# Designing a minibinder against a bacterial nuclease domain

The target is a bacterial protein annotated as Phage-Barnase-EndoU-ColicinE5/D-RelE like nuclease 3 domain-containing protein.

Target sequence: MAYPALLQLNDLDAYRQHFEATYCQGPIATFDGIAVRFRKSDFDHCCFESSRRNKIKDSFSPKRAERLDWIKTALQDPDSDRFIGWDGKRKRYDNNRRVTLVVSNYVVVIALTSRKTARFITAYVADTPRSLEKIKASPKWT

Starting binder: MIRYLRRKVEQYAEEIDDIRWYLRQNPDGGKSPSGDDSPENSLALNREIYRETEARFRWVQRQYRRYRRLLRAAQ

Computed backbone of the complex, before any changes:
Amino acid sequence: MAYPALLQLNDLDAYRQHFEATYCQGPIATFDGIAVRFRKSDFDHCCFESSRRNKIKDSFSPKRAERLDWIKTALQDPDSDRFIGWDGKRKRYDNNRRVTLVVSNYVVVIALTSRKTARFITAYVADTPRSLEKIKASPKWT
Amino acid sequence: MIRYLRRKVEQYAEEIDDIRWYLRQNPDGGKSPSGDDSPENSLALNREIYRETEARFRWVQRQYRRYRRLLRAAQ
């Protein structure tokens, strides 16, 4: 599946408006019919990064923002690999119904809220082959 | 009109079953949600997701009962 061109918008507010117009007007269906819902605050979560180790997301990430259209493409890509999320507290998989979608080095995380619905969590480009290997070591979700 | 009402009753009944599957998999999600330190899997986020799902469940149940009443009245 061909991925969209990187977005070249004028400023942060233009990317925010694009996210809200594209994702926050109703659910986006996956290729197999799971309705994924987005919140306006998800822009702050997925398009900002911590500039320090304090876990405060205070730094806008153009790299994440220019790929906003890739989220929908990945959700609708039948060739995406899907993996069960890891539960760090219980030291096991399949907790909280997390599903991680991978296409090449692009990653989208959703949380199932029913058999046919989910909520978007985050999306990013995997920075290293090792981080991608860790995701792919998880059991597949079908 | 009766076909429409019957279709809505069936759609809401199916959604109730789909959400009930989720709720059975998270028996204490609203009281003791799991999570770790990551923003993508925090305890607060998992509690929020559960609350939203439970609210949807209640709303769908109300719609199901509403459309059943409308269907009975139309027959």

Every structure and binding outcome here is computed, and none comes from a measurement.

## The binder's loop and helix 2

Problem: How does the starting binder, the first reference, respond to Q25W in helix 1, D36Q and E40L in the loop, and N46Q in helix 2?

Solution: The variant is predicted to bind far more weakly, and no reliable complex emerges. In the reference, binder E40 makes a backbone hydrogen bond to target R98 and lies against I121 and T122, while binder N46 also hydrogen-bonds to R98. Binder D36 only grazes target G88, and Q25 has no lasting partner. Disturbing the contacts around R98 is a plausible cause, but the edits cannot be judged separately.

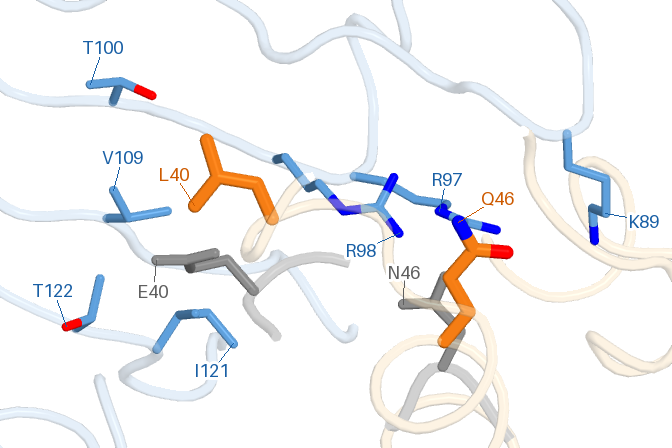
E40L and N46Q are shown with target R97, R98, I121 and T122, with old side chains in gray, new ones in orange and target residues in blue. Throughout, dashed lines are the polar contacts of just the one model drawn; the discussion ignores those that don't recur across predictions.

Problem: What does E52T do in helix 2?

Solution: Computed binding goes down. Binder E52 forms a salt bridge with target R119, whereas T52 keeps no regular contact. Threonine is short and neutral, so it probably lacks both the reach and the charge to hold the arginine.

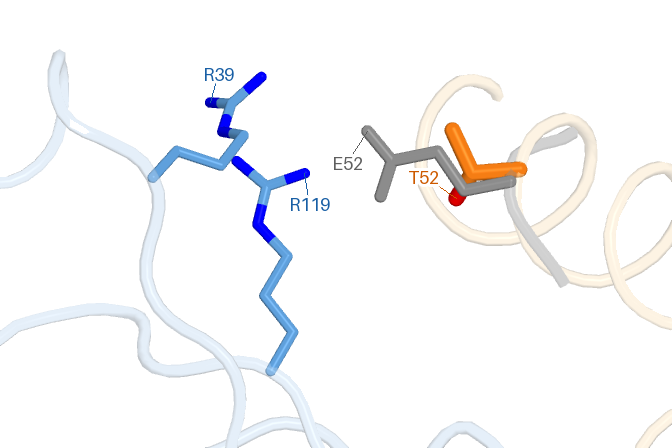
E52T is shown with target R39 and R119.

Problem: What about a larger side chain at the same position, E52W?

Solution: This variant scores far below the reference, with no dependable bound structure. Tryptophan can stack against arginine, but it cannot reproduce the salt bridge from binder E52 to target R119. Its rigid ring may also be hard to accommodate.

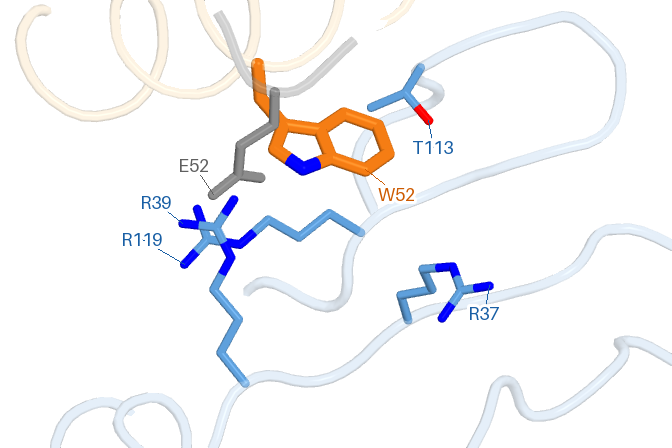
E52W is shown with target R37, R39, T113 and R119.

Problem: How does Y22A in helix 1 fare together with E48Y, I49F and E52R in helix 2?

Solution: Predicted binding is much weaker, and the binder's placement becomes uncertain. In the reference, binder Y22 rests on target L112 and T113. Binder E48 pairs with target R39 and R119, while I49 lies against R119 and E52 pairs with it. The edits remove an aromatic ring from helix 1, strip away the acids and put a positive charge near the target's arginines. Any of these could contribute.

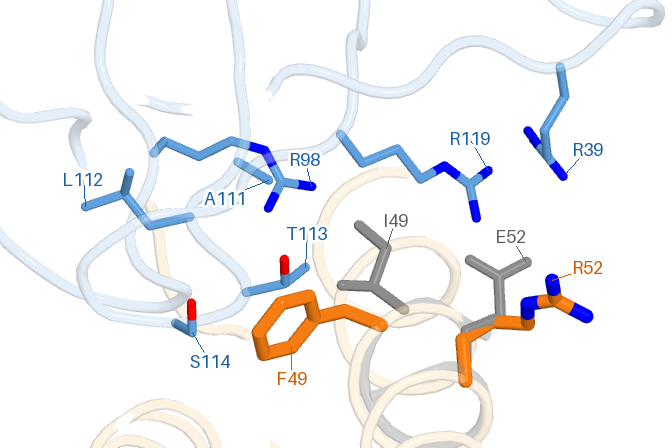
I49F and E52R are shown with target R39, T113 and R119, with the variant laid onto the reference pose.

Problem: What follows from L45T, earlier in helix 2?

Solution: The edit is predicted to impair binding severely, leaving no trustworthy pose. Binder L45 sits against target I121, a pairing of nonpolar side chains. Threonine is smaller, more polar and less suited to a helix, so it may weaken this packing or the helix that presents it.

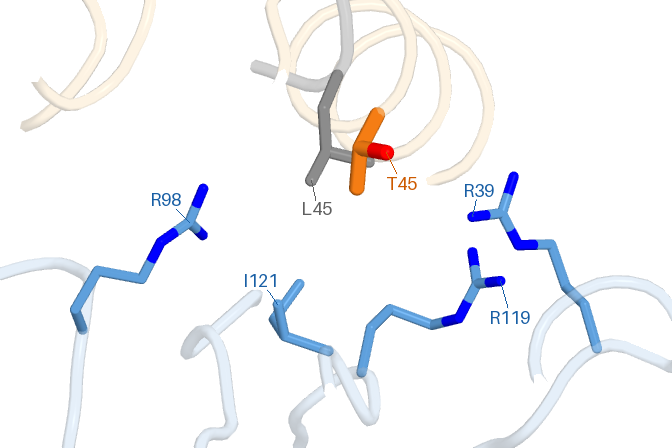
L45T is shown with target R39, R98, R119 and I121.

Problem: How does the aliphatic edit E52I compare with the reference?

Solution: Computed binding drops sharply, and no convincing complex forms. Isoleucine cannot make the salt bridge that binder E52 makes with target R119. Small polar, aromatic and aliphatic replacements have all lost ground here, which suggests that the negative charge is what matters. The starting binder remains the reference.

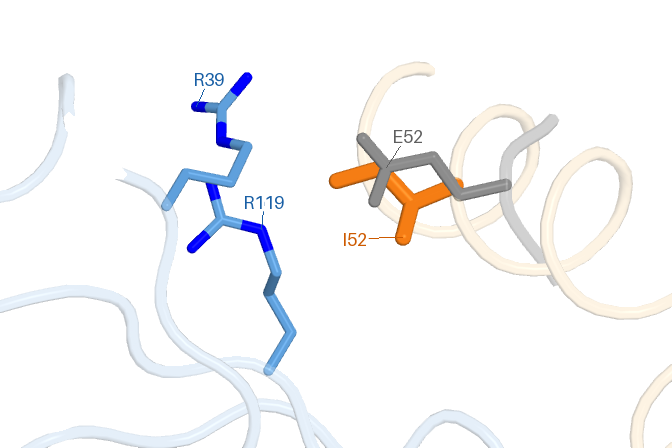
E52I is shown with target R39 and R119.

## Around target residues 112 to 116

Problem: What is the combined effect of D18A and Y22R in helix 1, P39T in the loop and T53S in helix 2?

Solution: The variant is predicted to bind much more weakly and has no well-defined position on the target. Before the edits, binder D18 lies against target R115 and K116, Y22 against L112 and T113, and T53 against T113. Binder P39 just brushes target K57. Shortening residues 18 and 53 and exchanging a ring for a positive charge could loosen this whole patch, though no single edit can be blamed.

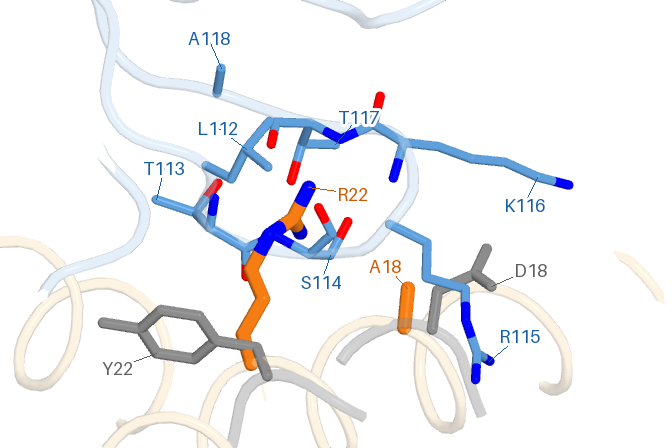
Y22R and D18A are shown with target L112, T113, R115 and K116, with the variant laid onto the reference pose.

Problem: What does T53V do in helix 2?

Solution: It is predicted to improve binding, and the variant becomes the reference. Binder residue 53 sits against target T113 both before and after. Valine has nearly the shape of threonine, with a methyl group in place of the hydroxyl. The likely inference is that this spot suits nonpolar packing better than a partly buried polar group.

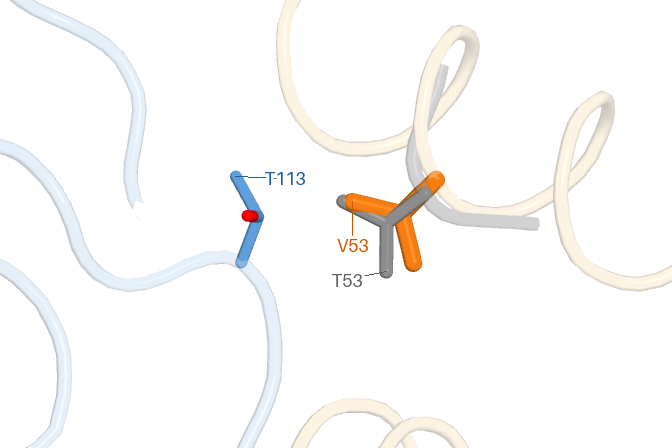
T53V is shown with target T113.

Problem: How do D18N and L23F in helix 1 perform alongside K31R and S32R in the loop?

Solution: Predicted binding is stronger, so all four edits are carried forward. Like D18, binder N18 lies against target R115, and their backbones share a hydrogen bond. Its contact with target K116 disappears, however, as does the salt bridge from binder E14 to K116. Binder positions 23 and 31 have no stable target contact before or after. Binder R32 comes near the like charges of target R90 and R97, where S32 had no partner. These contacts do not explain the gain, and no edit can take individual credit.

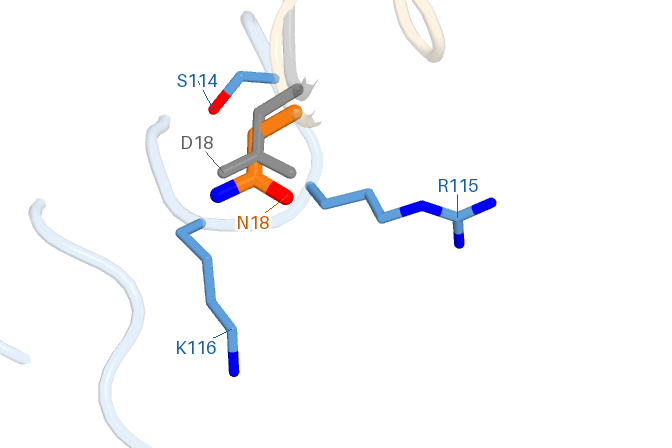
D18N is shown with target S114, R115 and K116.

## Helix 2 and the neighboring loop

Problem: What happens with L71Y, near the end of helix 2?

Solution: Computed binding is essentially unchanged, and the reference keeps L71. Neither leucine nor tyrosine makes lasting contact with the target, so the added ring and hydroxyl apparently have nothing there to act on.

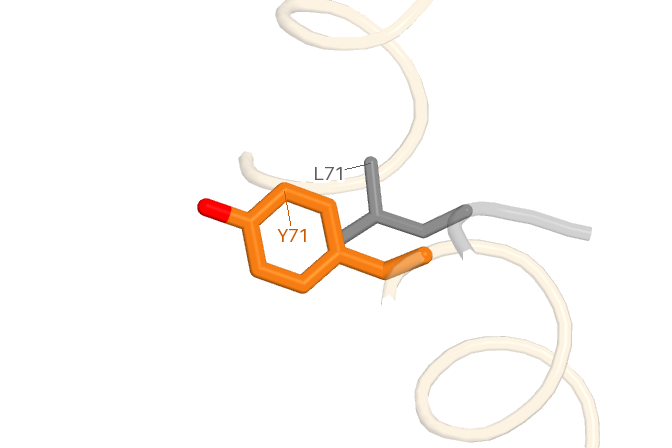
L71Y is shown with no target residue close enough to draw.

Problem: What comes of I19G in helix 1 with N46W, I49M and E52Q in helix 2?

Solution: The variant scores well below the reference and yields no reliable pose. Binder I19 lightly touches target S114, N46 hydrogen-bonds to target R98, and I49 rests on target R119. In the current reference, binder E52 pairs with both R39 and R119. Losing that acid fits the earlier results, but a helix-loosening glycine and a bulky tryptophan arrive with it, so the cause stays open.

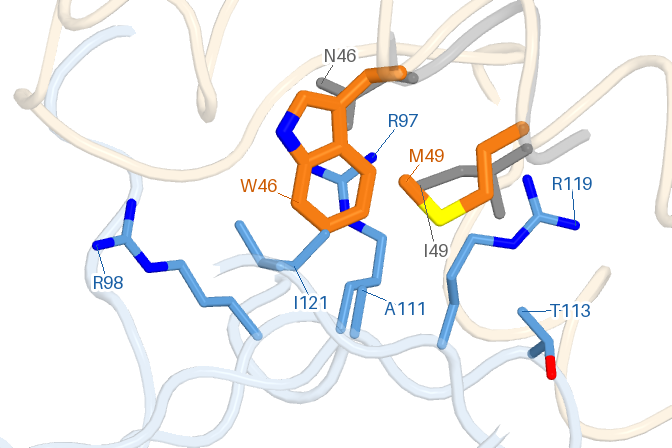
I49M and N46W are shown with target R97, R98, R119 and I121.

Problem: What does L43V do near the start of helix 2?

Solution: This variant is predicted to bind more tightly and becomes the reference. Binder residue 43 has no regular target contact as either leucine or valine. The changes appear in the binder's loop, where D28 gains a salt bridge with target R97 and S34 settles against R97 and R98. The smaller side chain may let the loop sit differently, making the benefit indirect.

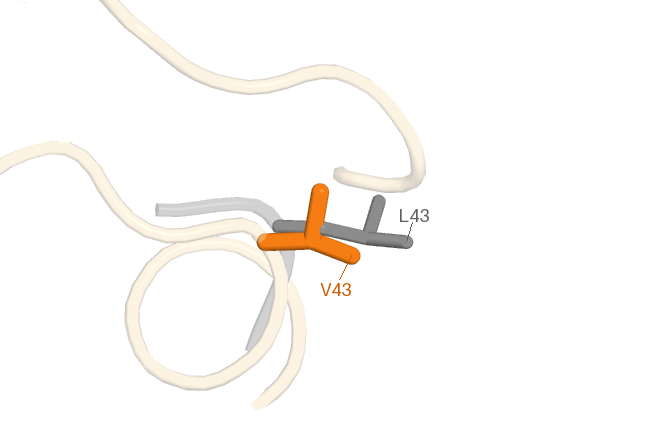
L43V is shown with no target residue within drawing range.

Problem: How does an acid fare at position 45, in L45D?

Solution: Predicted binding is far weaker. Binder L45 now only grazes target R98, R119 and I121, and D45 holds on to none of them. Binder S34 loses its packing on target R97 and R98. Binder E40 loses its backbone hydrogen bond to R98, although it gains contact with target Y124. Together with L45T, this suggests that position 45 needs nonpolar bulk or good helix support, even with arginines nearby.

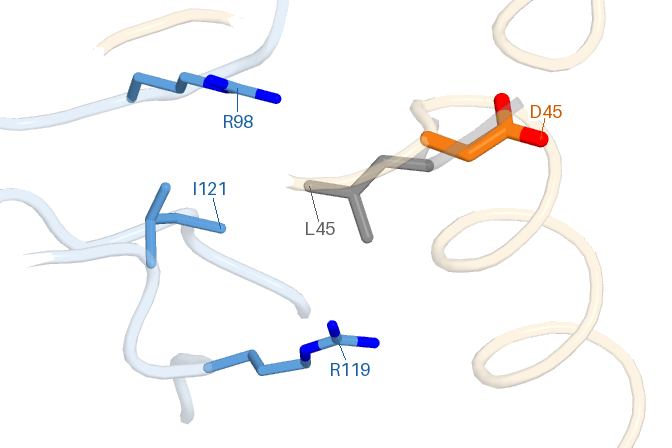
L45D is shown with target R98, R119 and I121.

Problem: What is the effect of N46R at the next position?

Solution: The edit is predicted to impair binding. Binder N46 hydrogen-bonds to target R98, whereas R46 lies against target R97, bringing positive charges together. Binder R32 also approaches target R92, and binder S34 loses its hold on R97 and R98. Asparagine can accept a hydrogen bond from arginine, so exchanging it for a long, positive side chain probably costs that bond and unsettles the loop.

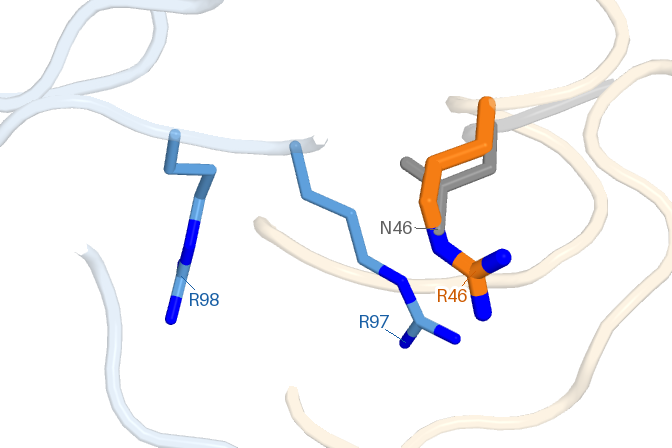
N46R is shown with target R97 and R98.

Problem: How does the binder respond to G30R, P33R and E40R in the loop, plus E52A in helix 2?

Solution: Computed binding goes down steeply, with no credible bound arrangement. In the reference, binder G30 skims target R97 and P33 rests on target K89. Binder E40 pairs with target K57, makes a backbone hydrogen bond to R98 and lies against I121, while binder E52 pairs with target R39 and R119. Adding arginines and removing acids likely makes the binder too positive for this basic surface, though the individual effects are unresolved.

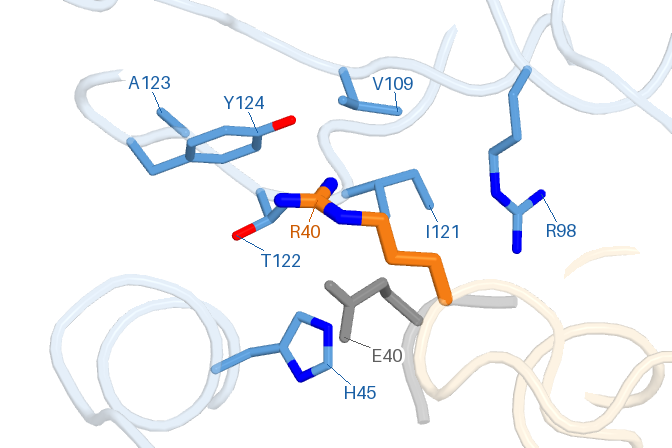
E40R is shown with target R98, I121, T122 and Y124, with the variant laid onto the reference pose.

## Helix 1 and the start of the loop

Problem: What does N26S do where the loop begins?

Solution: The variant scores about level with the reference and is not kept. Binder N26 has only glancing contact with target N96 and R97, while S26 hydrogen-bonds to R97. Binder W21 and Y22 also come to rest on R97, with Y22 adding a backbone hydrogen bond, and binder R32 moves clear of target R90. In exchange, binder D28 loses its salt bridge to R97 and Q25 its packing on N96. The gains and losses appear to cancel.

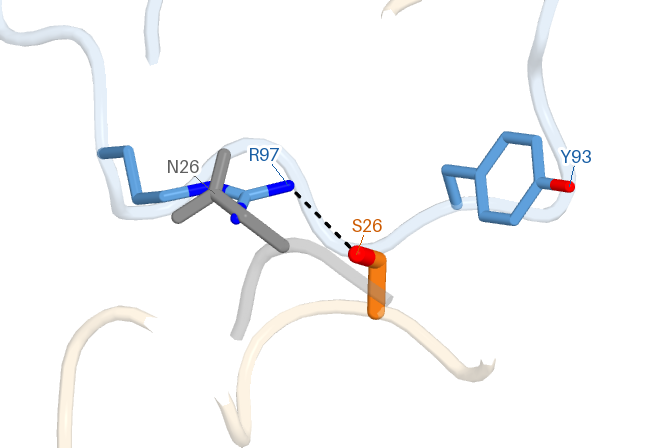
N26S is shown with target Y93 and R97, with the old binder laid onto the new pose.

Problem: What is the result of I19A in helix 1?

Solution: It is predicted to bind more weakly. Both isoleucine and alanine make only faint contact with target S114, and binder D37 even gains a salt bridge with target K55. The contacts do not account for the loss. The larger side chain may help support the binder's own fold.

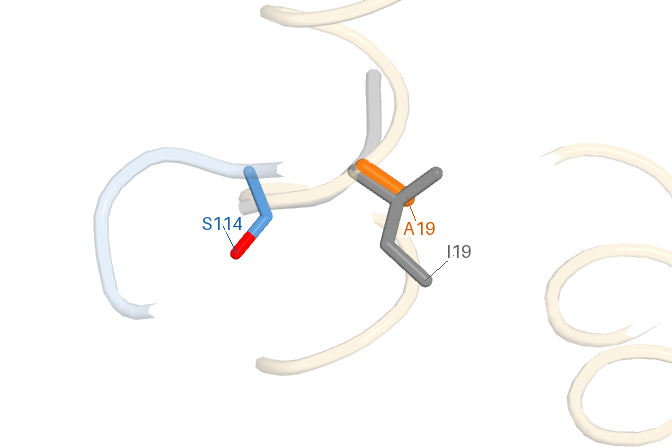
I19A is shown with target S114.

Problem: How does N18I compare, one residue earlier?

Solution: The variant scores far below the reference, which keeps N18. Binder I18 retains the backbone hydrogen bond with target R115 and extends its packing from R115 to S114 and K116. Elsewhere, binder Q25 loses its hydrogen bond and packing with target N96, and binder E40 loses its salt bridge with target K57. The branched, nonpolar side chain may shift the binder, gaining local contact at the expense of more distant polar ones.

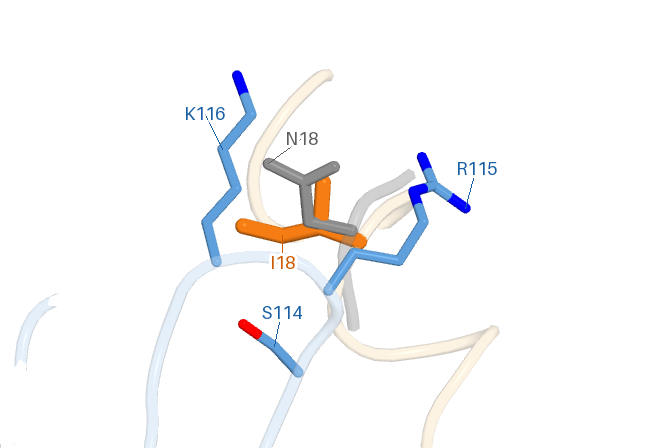
N18I is shown with target S114, R115 and K116.

## The assembled interface

The best design is the L43V variant, which also carries T53V, D18N, L23F, K31R and S32R. It is predicted to bind far more tightly than the starting binder, and its interface is modelled with confidence.

Best design: MIRYLRRKVEQYAEEIDNIRWYFRQNPDGGRRPSGDDSPENSVALNREIYREVEARFRWVQRQYRRYRRLLRAAQ

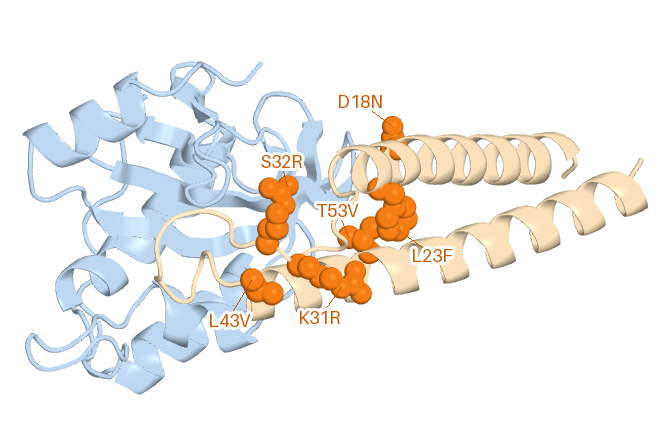
The whole final complex shows the target in pale blue, the binder in pale orange and the side chains that differ from the start as orange spheres.

## What this target wants

The predictions favor a binder that meets the target's arginines and lysines with well-placed acids and hydrogen-bond acceptors. The clearest case is glutamate at binder position 52, which joins E48 in pairing with target R39 and R119. Binder N46 serves target R98, and in the loop E40 pairs with target K57 and D28 with R97. Of these positions, only 46 and 52 were edited alone.

Nonpolar side chains are favored beside these polar contacts: leucine at binder position 45 near target I121, and valine at 53 against target T113. Binder I49 covers target R119, and the rings of W21 and Y22 lie along target residues 112 to 115, though their separate contributions are untested. Binder position 18 does better with a small polar side chain than with isoleucine beside target R115. With little or no direct contact, isoleucine is preferred to alanine at 19 and valine to leucine at 43.

The predictions argue against removing the acid at 52, putting a short polar residue at 45, or placing arginine at 46. Loading the loop with positive charge also looks risky, although R31 and R32 are tolerated in the best design. A new contact is worth judging by what it displaces elsewhere in the interface.